Biochemist: The target is a Rieske domain-containing protein from a Pelagibacterales bacterium.

Target sequence: MVNSNSNIYKGYNQAKPVGYDKEISHTNFGTPGGEYLRRYWHPVALTSEVSTTPLQIKILGEDLVIFKTTKNKIGLVHKNCPHRRASLVYGKCETNGIRCCYHGWLFSPDGEILETPGEDPDSKQAEQVRKKFKLGAYPIKEFNGIVFAYMGPPEKIPHFLIMMRMKFQIL

Starting nanobody, numbered sequentially: QVQLVESGGGLVRTGGSLRLSCAASGSLSSFTMFKWYRQAPGLQREWIATIMTPFVMRYASSVEGRFTGSRENEETVYLYLNNLEPEDTAVYYCEVIDLGRRESYWGQGTQVTVSS

Predicted complex (target, then binder):
């Protein structure tokens, strides 16, 4: 049986090493400090700041985009579209996801490819495109007007409410 | 009451660097975030950076790649200004937002002047 959350957590498995940012190099992906910190939910934005205008955000050395669909679903995804590496900061937020500005690929808040304009969606070619190209996405929780993200291994995700009580003492 | 003090401004040549500091004192909750703004003469205050935690940061496109924020602890943040240009001349302001109390506080600003 497939894990119900496996796709939403693929951002961790698709994270890139960040080798050139001096201020955060000791916490980059794959370092001991970065791996430890990724095992917590982090506050990343105020809910009121996240809109259908995508925002660039840097978290634990990764360049990401946070956005809201027109149905108020929040996504946190890797900044560069996997097709041609165009920045999703310039993408259009739609009902079901964020549309890349270059070739119009549509990604869900979970990083799934929803549309690839110019491809027959039922073809084997389109199926291989969906297997070859992945957009990393991280889990999101909204709590008390704050957006939190988890960027660690999917199997080590802490129970959100327990972590809030234990770490922030606000429950 | 919370007091916020910016420091580290000054006169610097084009291409130079500065480190701005923002220090909060007083009673803050454990749930805070900091923002940096600037205001050039005759213009409106412009948001330039948000420092949510030591590891979560956002920058305005006008300063992306040149300015870097950091958070030392619950009460102190920095803004590193690199490759400064004359158009970066402004009074730089820090805001702390106490998320636990739903309040915000501002400093009085620190002047940055970039000469050619």
């Amino acid at each position: 049986m497939v894990n119900s959350n496996s796709n939403i957590y693929k951002g961790y498995n698709q994270a890139k090493p960040v080798g050139y940012d001096k201020e955060i190099s000791h916490t980059n992906f794959g370092t001991p400090g970065g791996e430890y910190l990724r095992r917590y939910w982090h506050p990343v934005a105020l809910t009121s700041e996240v809109s259908t205008t995508p925002l660039q955000i840097k978290i634990l050395g990764e360049d990401l985009v946070i956005f809201k669909t027109t149905k108020n679903k929040i996504g946190l995804v890797h900044k560069n579209c996997p097709h041609r590496r165009a920045s999703l900061v310039y993408g259009k937020c739609e009902t079901n996801g964020i549309r890349c500005c270059y070739h119009g690929w549509l990604f869900s808040p979970d990083g799934e490819i929803l549309e690839t304009p110019g491809e027959d969606p039922d073809s084997k070619q389109a199926e291989q495109v969906r297997k070859k190209f992945k957009l990393g996405a991280y889990p999101i929780k909204e709590f008390n007007g704050i957006v939190f993200a988890y960027m660690g291994p999917p199997e080590k995700i802490p129970h959100f409410l327990i972590m809030m009580r234990m770490k922030f003492q606000i429950l | 009451q919370v007091q916020l003090v910016e420091s580290g401004g000054g006169l610097v040549r084009t291409g130079g660097s500065l480190r701005l500091s923002c220090a909060a004192s007083g009673s803050l909750s454990s749930f805070t975030m900091f923002k940096w703004y600037r205001q050039a003469p005759g213009l409106q205050r412009e948001w330039i950076a948000t420092i949510m935690t030591p590891f979560v940061m956002r920058y305005a496109s006008s300063v992306e790649g040149r300015f870097t924020g950091s958070r030392e602890n619950e009460e102190t943040v920095y803004l590193y200004l690199n490759n400064l240009e004359p158009e970066d001349t402004a009074v730089y302001y820090c805001e702390v937002i106490d998320l636990g109390r739903r309040e915000s506080y501002w400093g009085q600003g620190t002047q940055v002047t970039v000469s050619s």

No binding has been measured; structures and outcomes alike are computed predictions.

The first candidate is Met33Phe/Phe55His/Leu99Val. Binder Met33 rests on target Leu46, Phe55 on target Thr27, Leu37 and Leu60, and Leu99 on target Ile146. How does it rank against the start?

Structural biologist: Below it in predicted binding, with no reliable pose. Histidine may be too polar for those leucines, but no single substitution can be blamed.

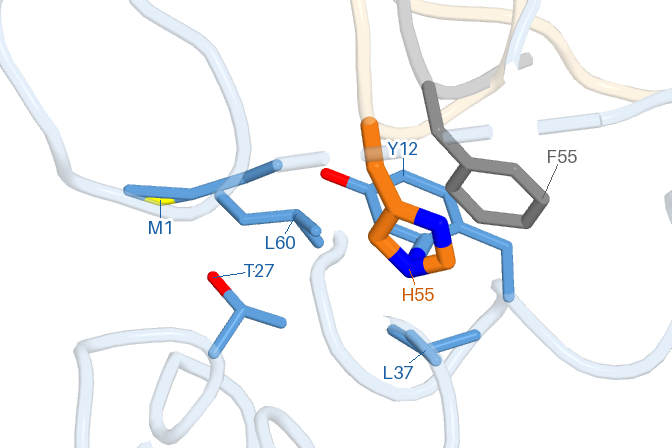
Phe55His near target Thr27, Leu37 and Leu60, with the old side chain gray, the new one orange and target residues blue. Each close-up shows one of several predicted models, with close polar atoms joined by dashes; the text goes by what most predictions agree on, which may be fewer bonds.

Biochemist: Binder Ser30, in CDR1, grazes target Phe168. Does Ser30Gly reduce affinity?

Structural biologist: No, it raises predicted affinity and becomes the working design. Glycine makes no lasting contact, so the benefit may come from a freer loop backbone.

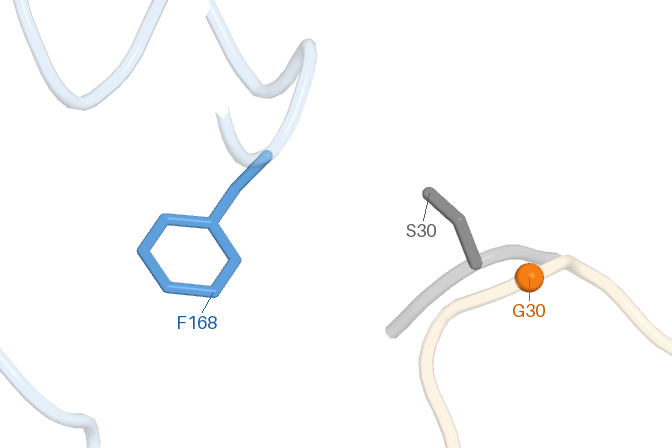
Ser30Gly beside target Phe168.

Biochemist: Binder Leu99, in CDR3, now only brushes target Leu46 and Ile146. Briefly, what does Leu99Val do to binding?

Structural biologist: It impairs predicted binding, so leucine stays. Valine actually sits more firmly against both residues, so the contacts don't explain the loss.

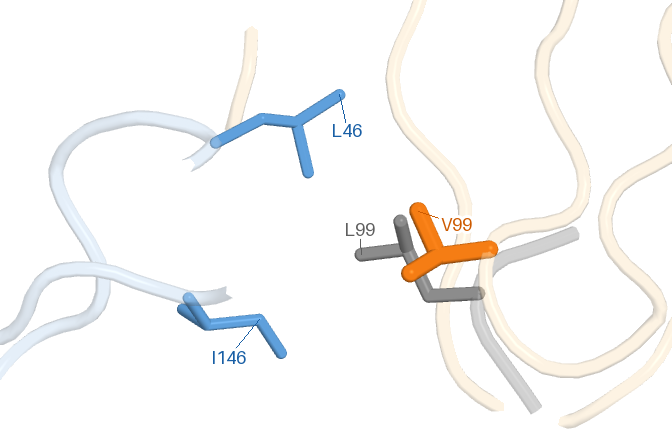
Leu99Val beside target Leu46 and Ile146.

Biochemist: Leu99Phe puts a ring at that same lightly touching position. True or false: it weakens binding.

Structural biologist: True, predicted binding is far weaker, and the nanobody has no dependable placement. With smaller and larger replacements both losing, leucine's particular shape probably matters.

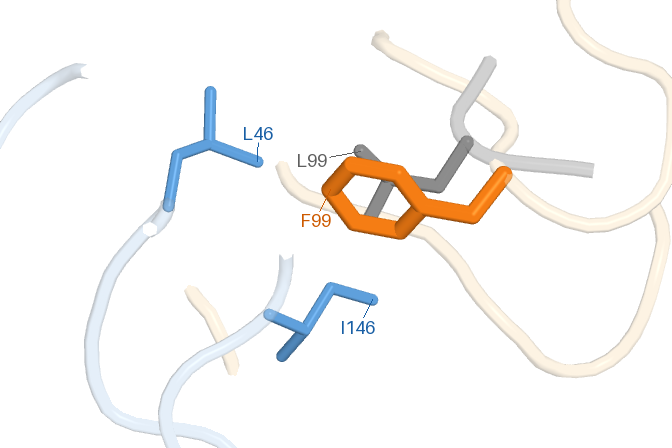
Leu99Phe beside target Leu46 and Ile146.

Biochemist: Binder Phe31 lies against target Pro43 and Ile146, Phe55 against target Thr27, Leu37 and Leu60, and Val56 against target Val44, Ile57 and Ile59. How does Phe31Ile/Phe55Leu/Val56Gly fare?

Structural biologist: Far worse than the working design in the prediction, with no clear binding arrangement. All three side chains shrink or vanish, plausibly leaving hydrophobic target surface uncovered, though their separate costs are unknown.

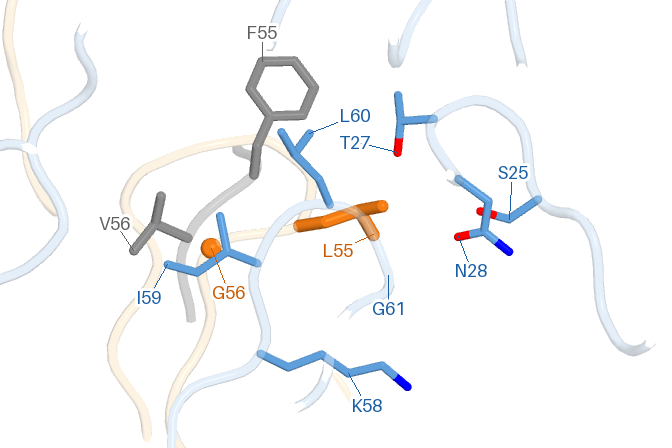
Phe55Leu and Val56Gly near target Thr27, Ile59 and Leu60.

Biochemist: Besides that packing, binder Phe55 in CDR2 shares a backbone hydrogen bond with target Leu60. Characterise the effect of Phe55Tyr.

Structural biologist: Unfavourable: modelled binding suffers. Tyrosine keeps the same partners and the backbone bond. Its added hydroxyl may be costly to bury beside the target's leucines.

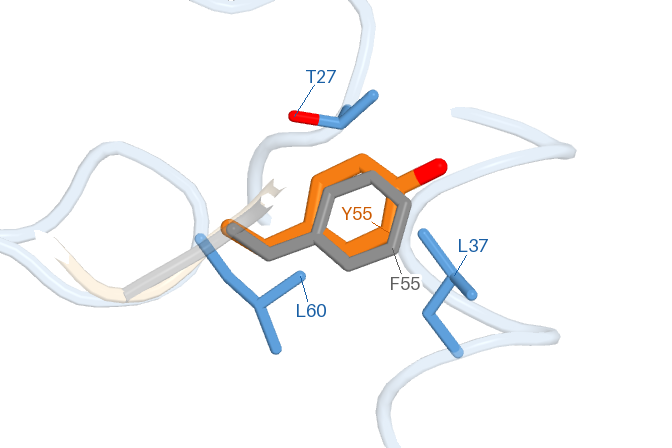
Phe55Tyr among target Thr27, Leu37 and Leu60.

Biochemist: Binder Val56 covers target Val44, Ile57 and Ile59, and Met57 pairs backbones with target Lys58. Binder Arg58 leans on target Ile57 and forms a salt bridge with target Glu49. Where does Val56Tyr/Met57Gln/Arg58Asn rank?

Structural biologist: Far below the working design in predicted binding, and no trustworthy pose emerges. Tyrosine may be too large for valine's space, although the other substitutions could contribute.

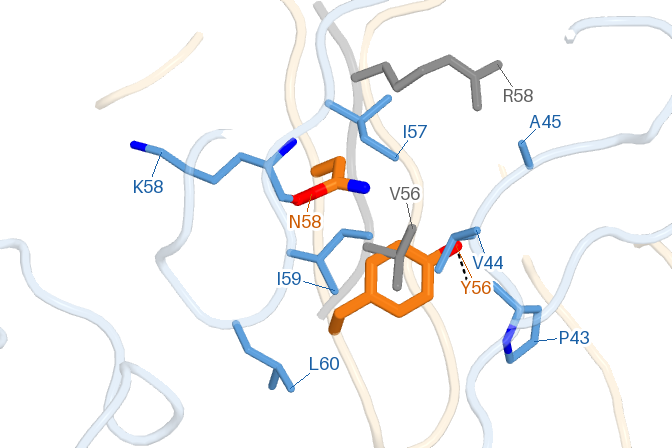
Val56Tyr and Arg58Asn near target Val44, Ile57 and Ile59.

Biochemist: Met57His/Arg58Gln/Leu99Val replaces the same backbone-pairing methionine and salt-bridging arginine, plus the leucine skimming target Leu46 and Ile146. Does it reduce affinity?

Structural biologist: No, predicted affinity is about the same, and the working design stands. Binder His57 keeps the backbone bond and Val99 the light contacts. Gln58 gives up the salt bridge, but hydrogen-bonds to the backbone of target Val44 and lies against target Leu55 and Ile57.

In the binder's framework, Trp47 reaches target Leu55, while Glu64 rests on target Gln56 and forms a salt bridge with target Lys79. These gains may offset the cost that Leu99Val carries alone.

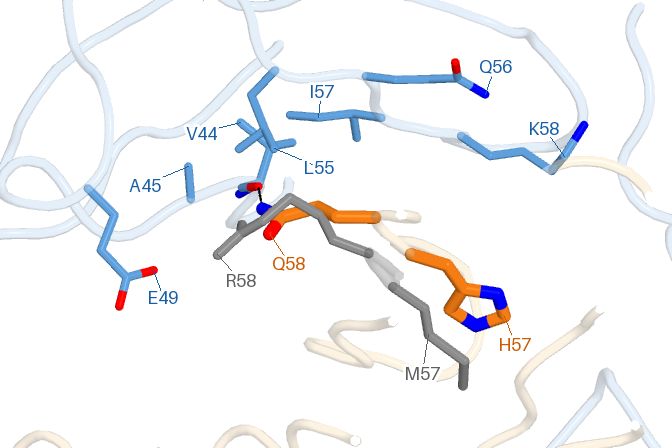
Met57His and Arg58Gln near target Val44, Glu49, Leu55, Ile57 and Lys58.

Biochemist: Binder Met57 engages only target Lys58, backbone to backbone. In brief, how does Met57Phe affect binding?

Structural biologist: It improves predicted binding and joins the working design. The same hydrogen bond remains and nothing is added, so contacts don't account for the gain. Phenylalanine may help hold the extended shape that backbone pairing needs.

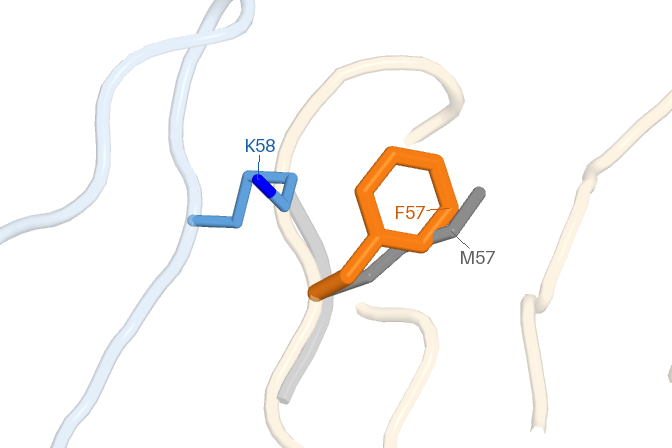
Met57Phe beside target Lys58.

Biochemist: Binder Arg102, in CDR3, has no consistent target partner in the working design. True or false: Arg102Phe makes a weaker binder.

Structural biologist: True, it is predicted to be much weaker, with no settled pose. Arginine has no stable contact to lose, so the cause is unclear.

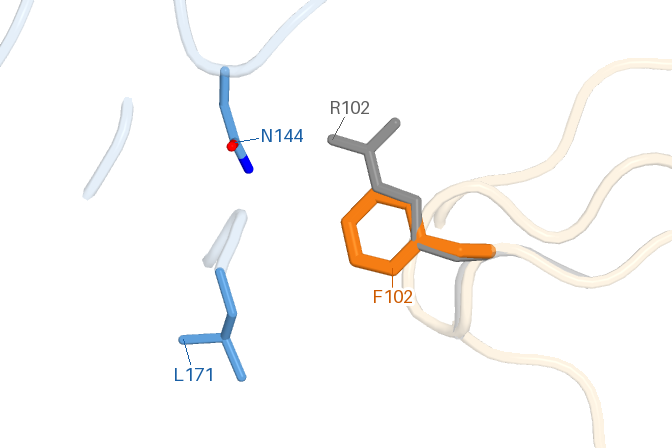
Arg102Phe, overlaid on the earlier design's pose, near target Asn144 and Leu171.

Biochemist: Val56Ile/Phe57His/Arg102His changes the valine on target Val44, Ile57 and Ile59, the backbone partner of target Lys58, and that unengaged arginine. How does this candidate fare?

Structural biologist: Much worse in modelled binding, and its position on the target is uncertain. Histidine at binder position 57 also appears in the candidate that comes out level, which tentatively points to the other two substitutions.

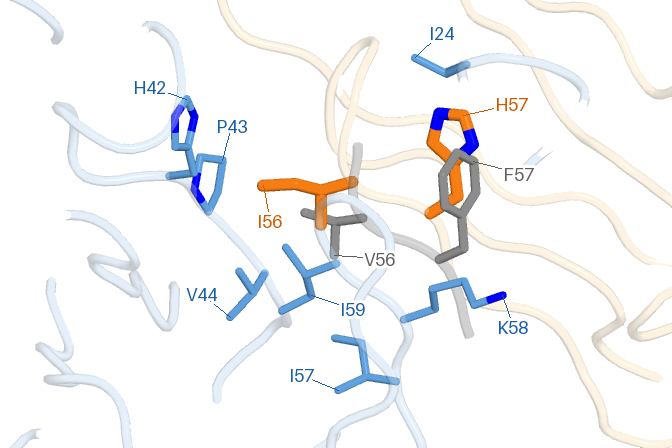
Val56Ile and Phe57His near target Val44, Ile57, Lys58 and Ile59.

Biochemist: Characterise Val56Ile alone, at that same cluster of target valine and isoleucines.

Structural biologist: Strongly unfavourable: predicted binding drops sharply, again without a convincing pose. One extra methylene is enough, which suggests a tightly fitted site and could account for the preceding loss.

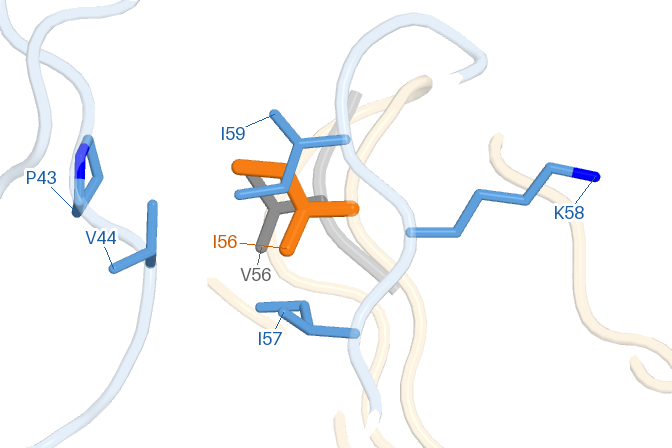
Val56Ile among target Val44, Ile57 and Ile59.

Biochemist: Binder Phe31 now meets target Pro43, Ile146 and Ile170, while Phe55 still covers target Thr27, Leu37 and Leu60. How does Phe31Met/Phe55Asn rank?

Structural biologist: Far below the working design in computed binding. Met31 touches target Pro43, Phe148 and Phe168, while Asn55 retains only its packing and backbone bond with target Leu60. Binder Met33 gains target Ala45 and Pro54 gains target Leu37 and His42, but Thr53 leaves target Pro43. The rearrangement apparently cannot replace two aromatic rings, though neither substitution is isolated.

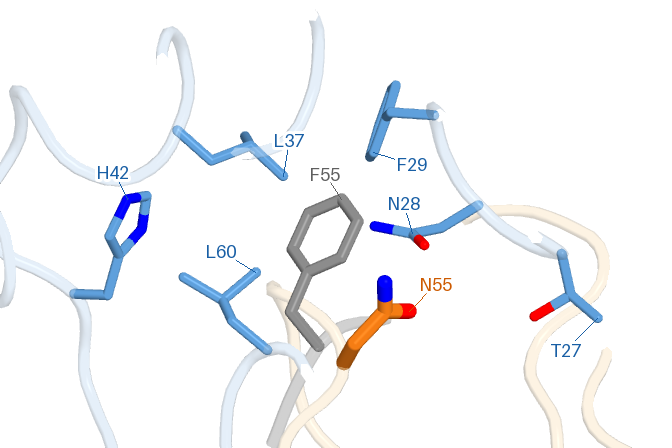
Phe55Asn near target Thr27, Leu37, His42 and Leu60.

Biochemist: Binder Pro54, Gly100 and Arg102 all lack persistent target contacts. Does Pro54Ala/Gly100Val/Arg102Met reduce affinity?

Structural biologist: No, predicted affinity rises, and all three carry forward. Val100 lightly touches target Asn144 and Phe168, and Met102 grazes target Leu46 and Asn144. Ala54 stays unengaged, and Phe55 loses target Thr27. CDR3 may be extending the hydrophobic interface, with flexible methionine fitting where a rigid ring does not, but the credit belongs to the set.

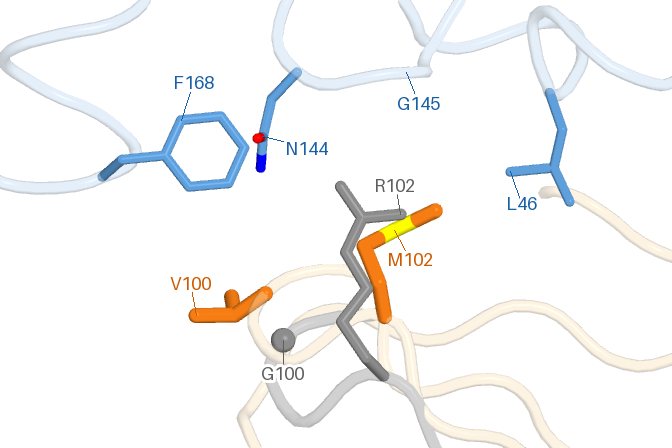
Gly100Val and Arg102Met near target Leu46, Asn144, Gly145 and Phe168.

Biochemist: Binder Arg58 still bridges to target Glu49 and leans on target Ile57, while Arg101 has no regular partner. Briefly, what does Arg58Met/Arg101Thr do to binding?

Structural biologist: It improves predicted binding, and both substitutions stay. Met58 keeps target Ile57 without the salt bridge, Thr101 remains free, and Met102 settles onto target Gly145 and Ile146. Arg58's nonpolar stem may matter more than its charge, though either substitution could drive the gain.

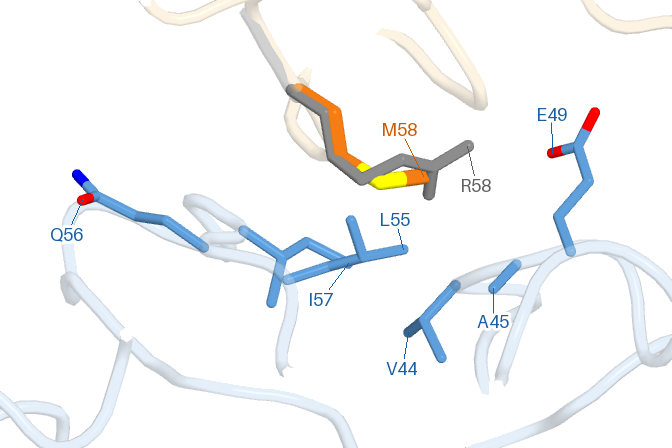
Arg58Met near target Glu49, Leu55 and Ile57.

Biochemist: Which design is best overall?

Structural biologist: That one, carrying Ser30Gly/Pro54Ala/Met57Phe/Arg58Met/Gly100Val/Arg101Thr/Arg102Met. It is predicted to bind far better than the start, with a confidently modelled interface.

Final sequence: QVQLVESGGGLVRTGGSLRLSCAASGSLSGFTMFKWYRQAPGLQREWIATIMTAFVFMYASSVEGRFTGSRENEETVYLYLNNLEPEDTAVYYCEVIDLVTMESYWGQGTQVTVSS

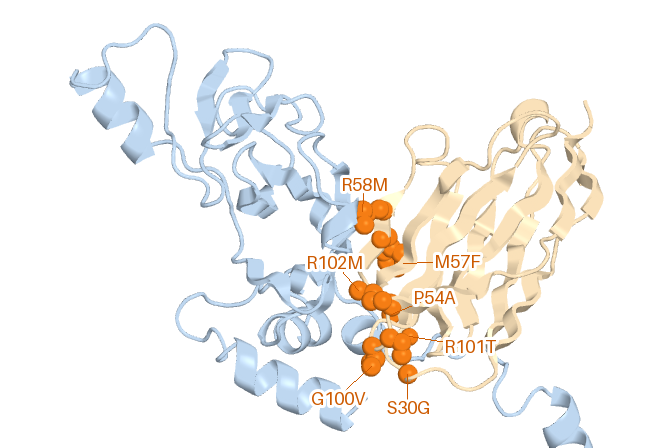
The final complex, with the target pale blue, the binder pale orange and side chains that differ from the start as orange spheres.

Biochemist: What does this target want from a binder?

Structural biologist: The predictions favour closely fitted hydrophobic side chains around a CDR2 whose backbone pairs with target Lys58 and Leu60. In that loop they favour Phe55 against the target's leucines, Val56 in the tight nonpolar cluster, and Phe57 at the backbone pairing. Binder Met52 and Thr53 cover target Pro43, and position 58 should reach target Ile57 but needs no charge.

Outside CDR2, binder Phe31 covers target Pro43, Ile146, Phe148 and Phe168, with glycine preferred just before it. Binder Met33, Leu99, Val100 and Met102 spread over target Leu46, Ile146 and Phe168. The polar links that persist join binder Lys35 to target Glu49 and binder Glu64 to target Gln56.

In the binder, the predictions disfavour enlarging Val56, adding a hydroxyl to Phe55, putting valine or phenylalanine at 99, and putting phenylalanine at 102. Combinations that remove the rings from both 31 and 55 are also best avoided.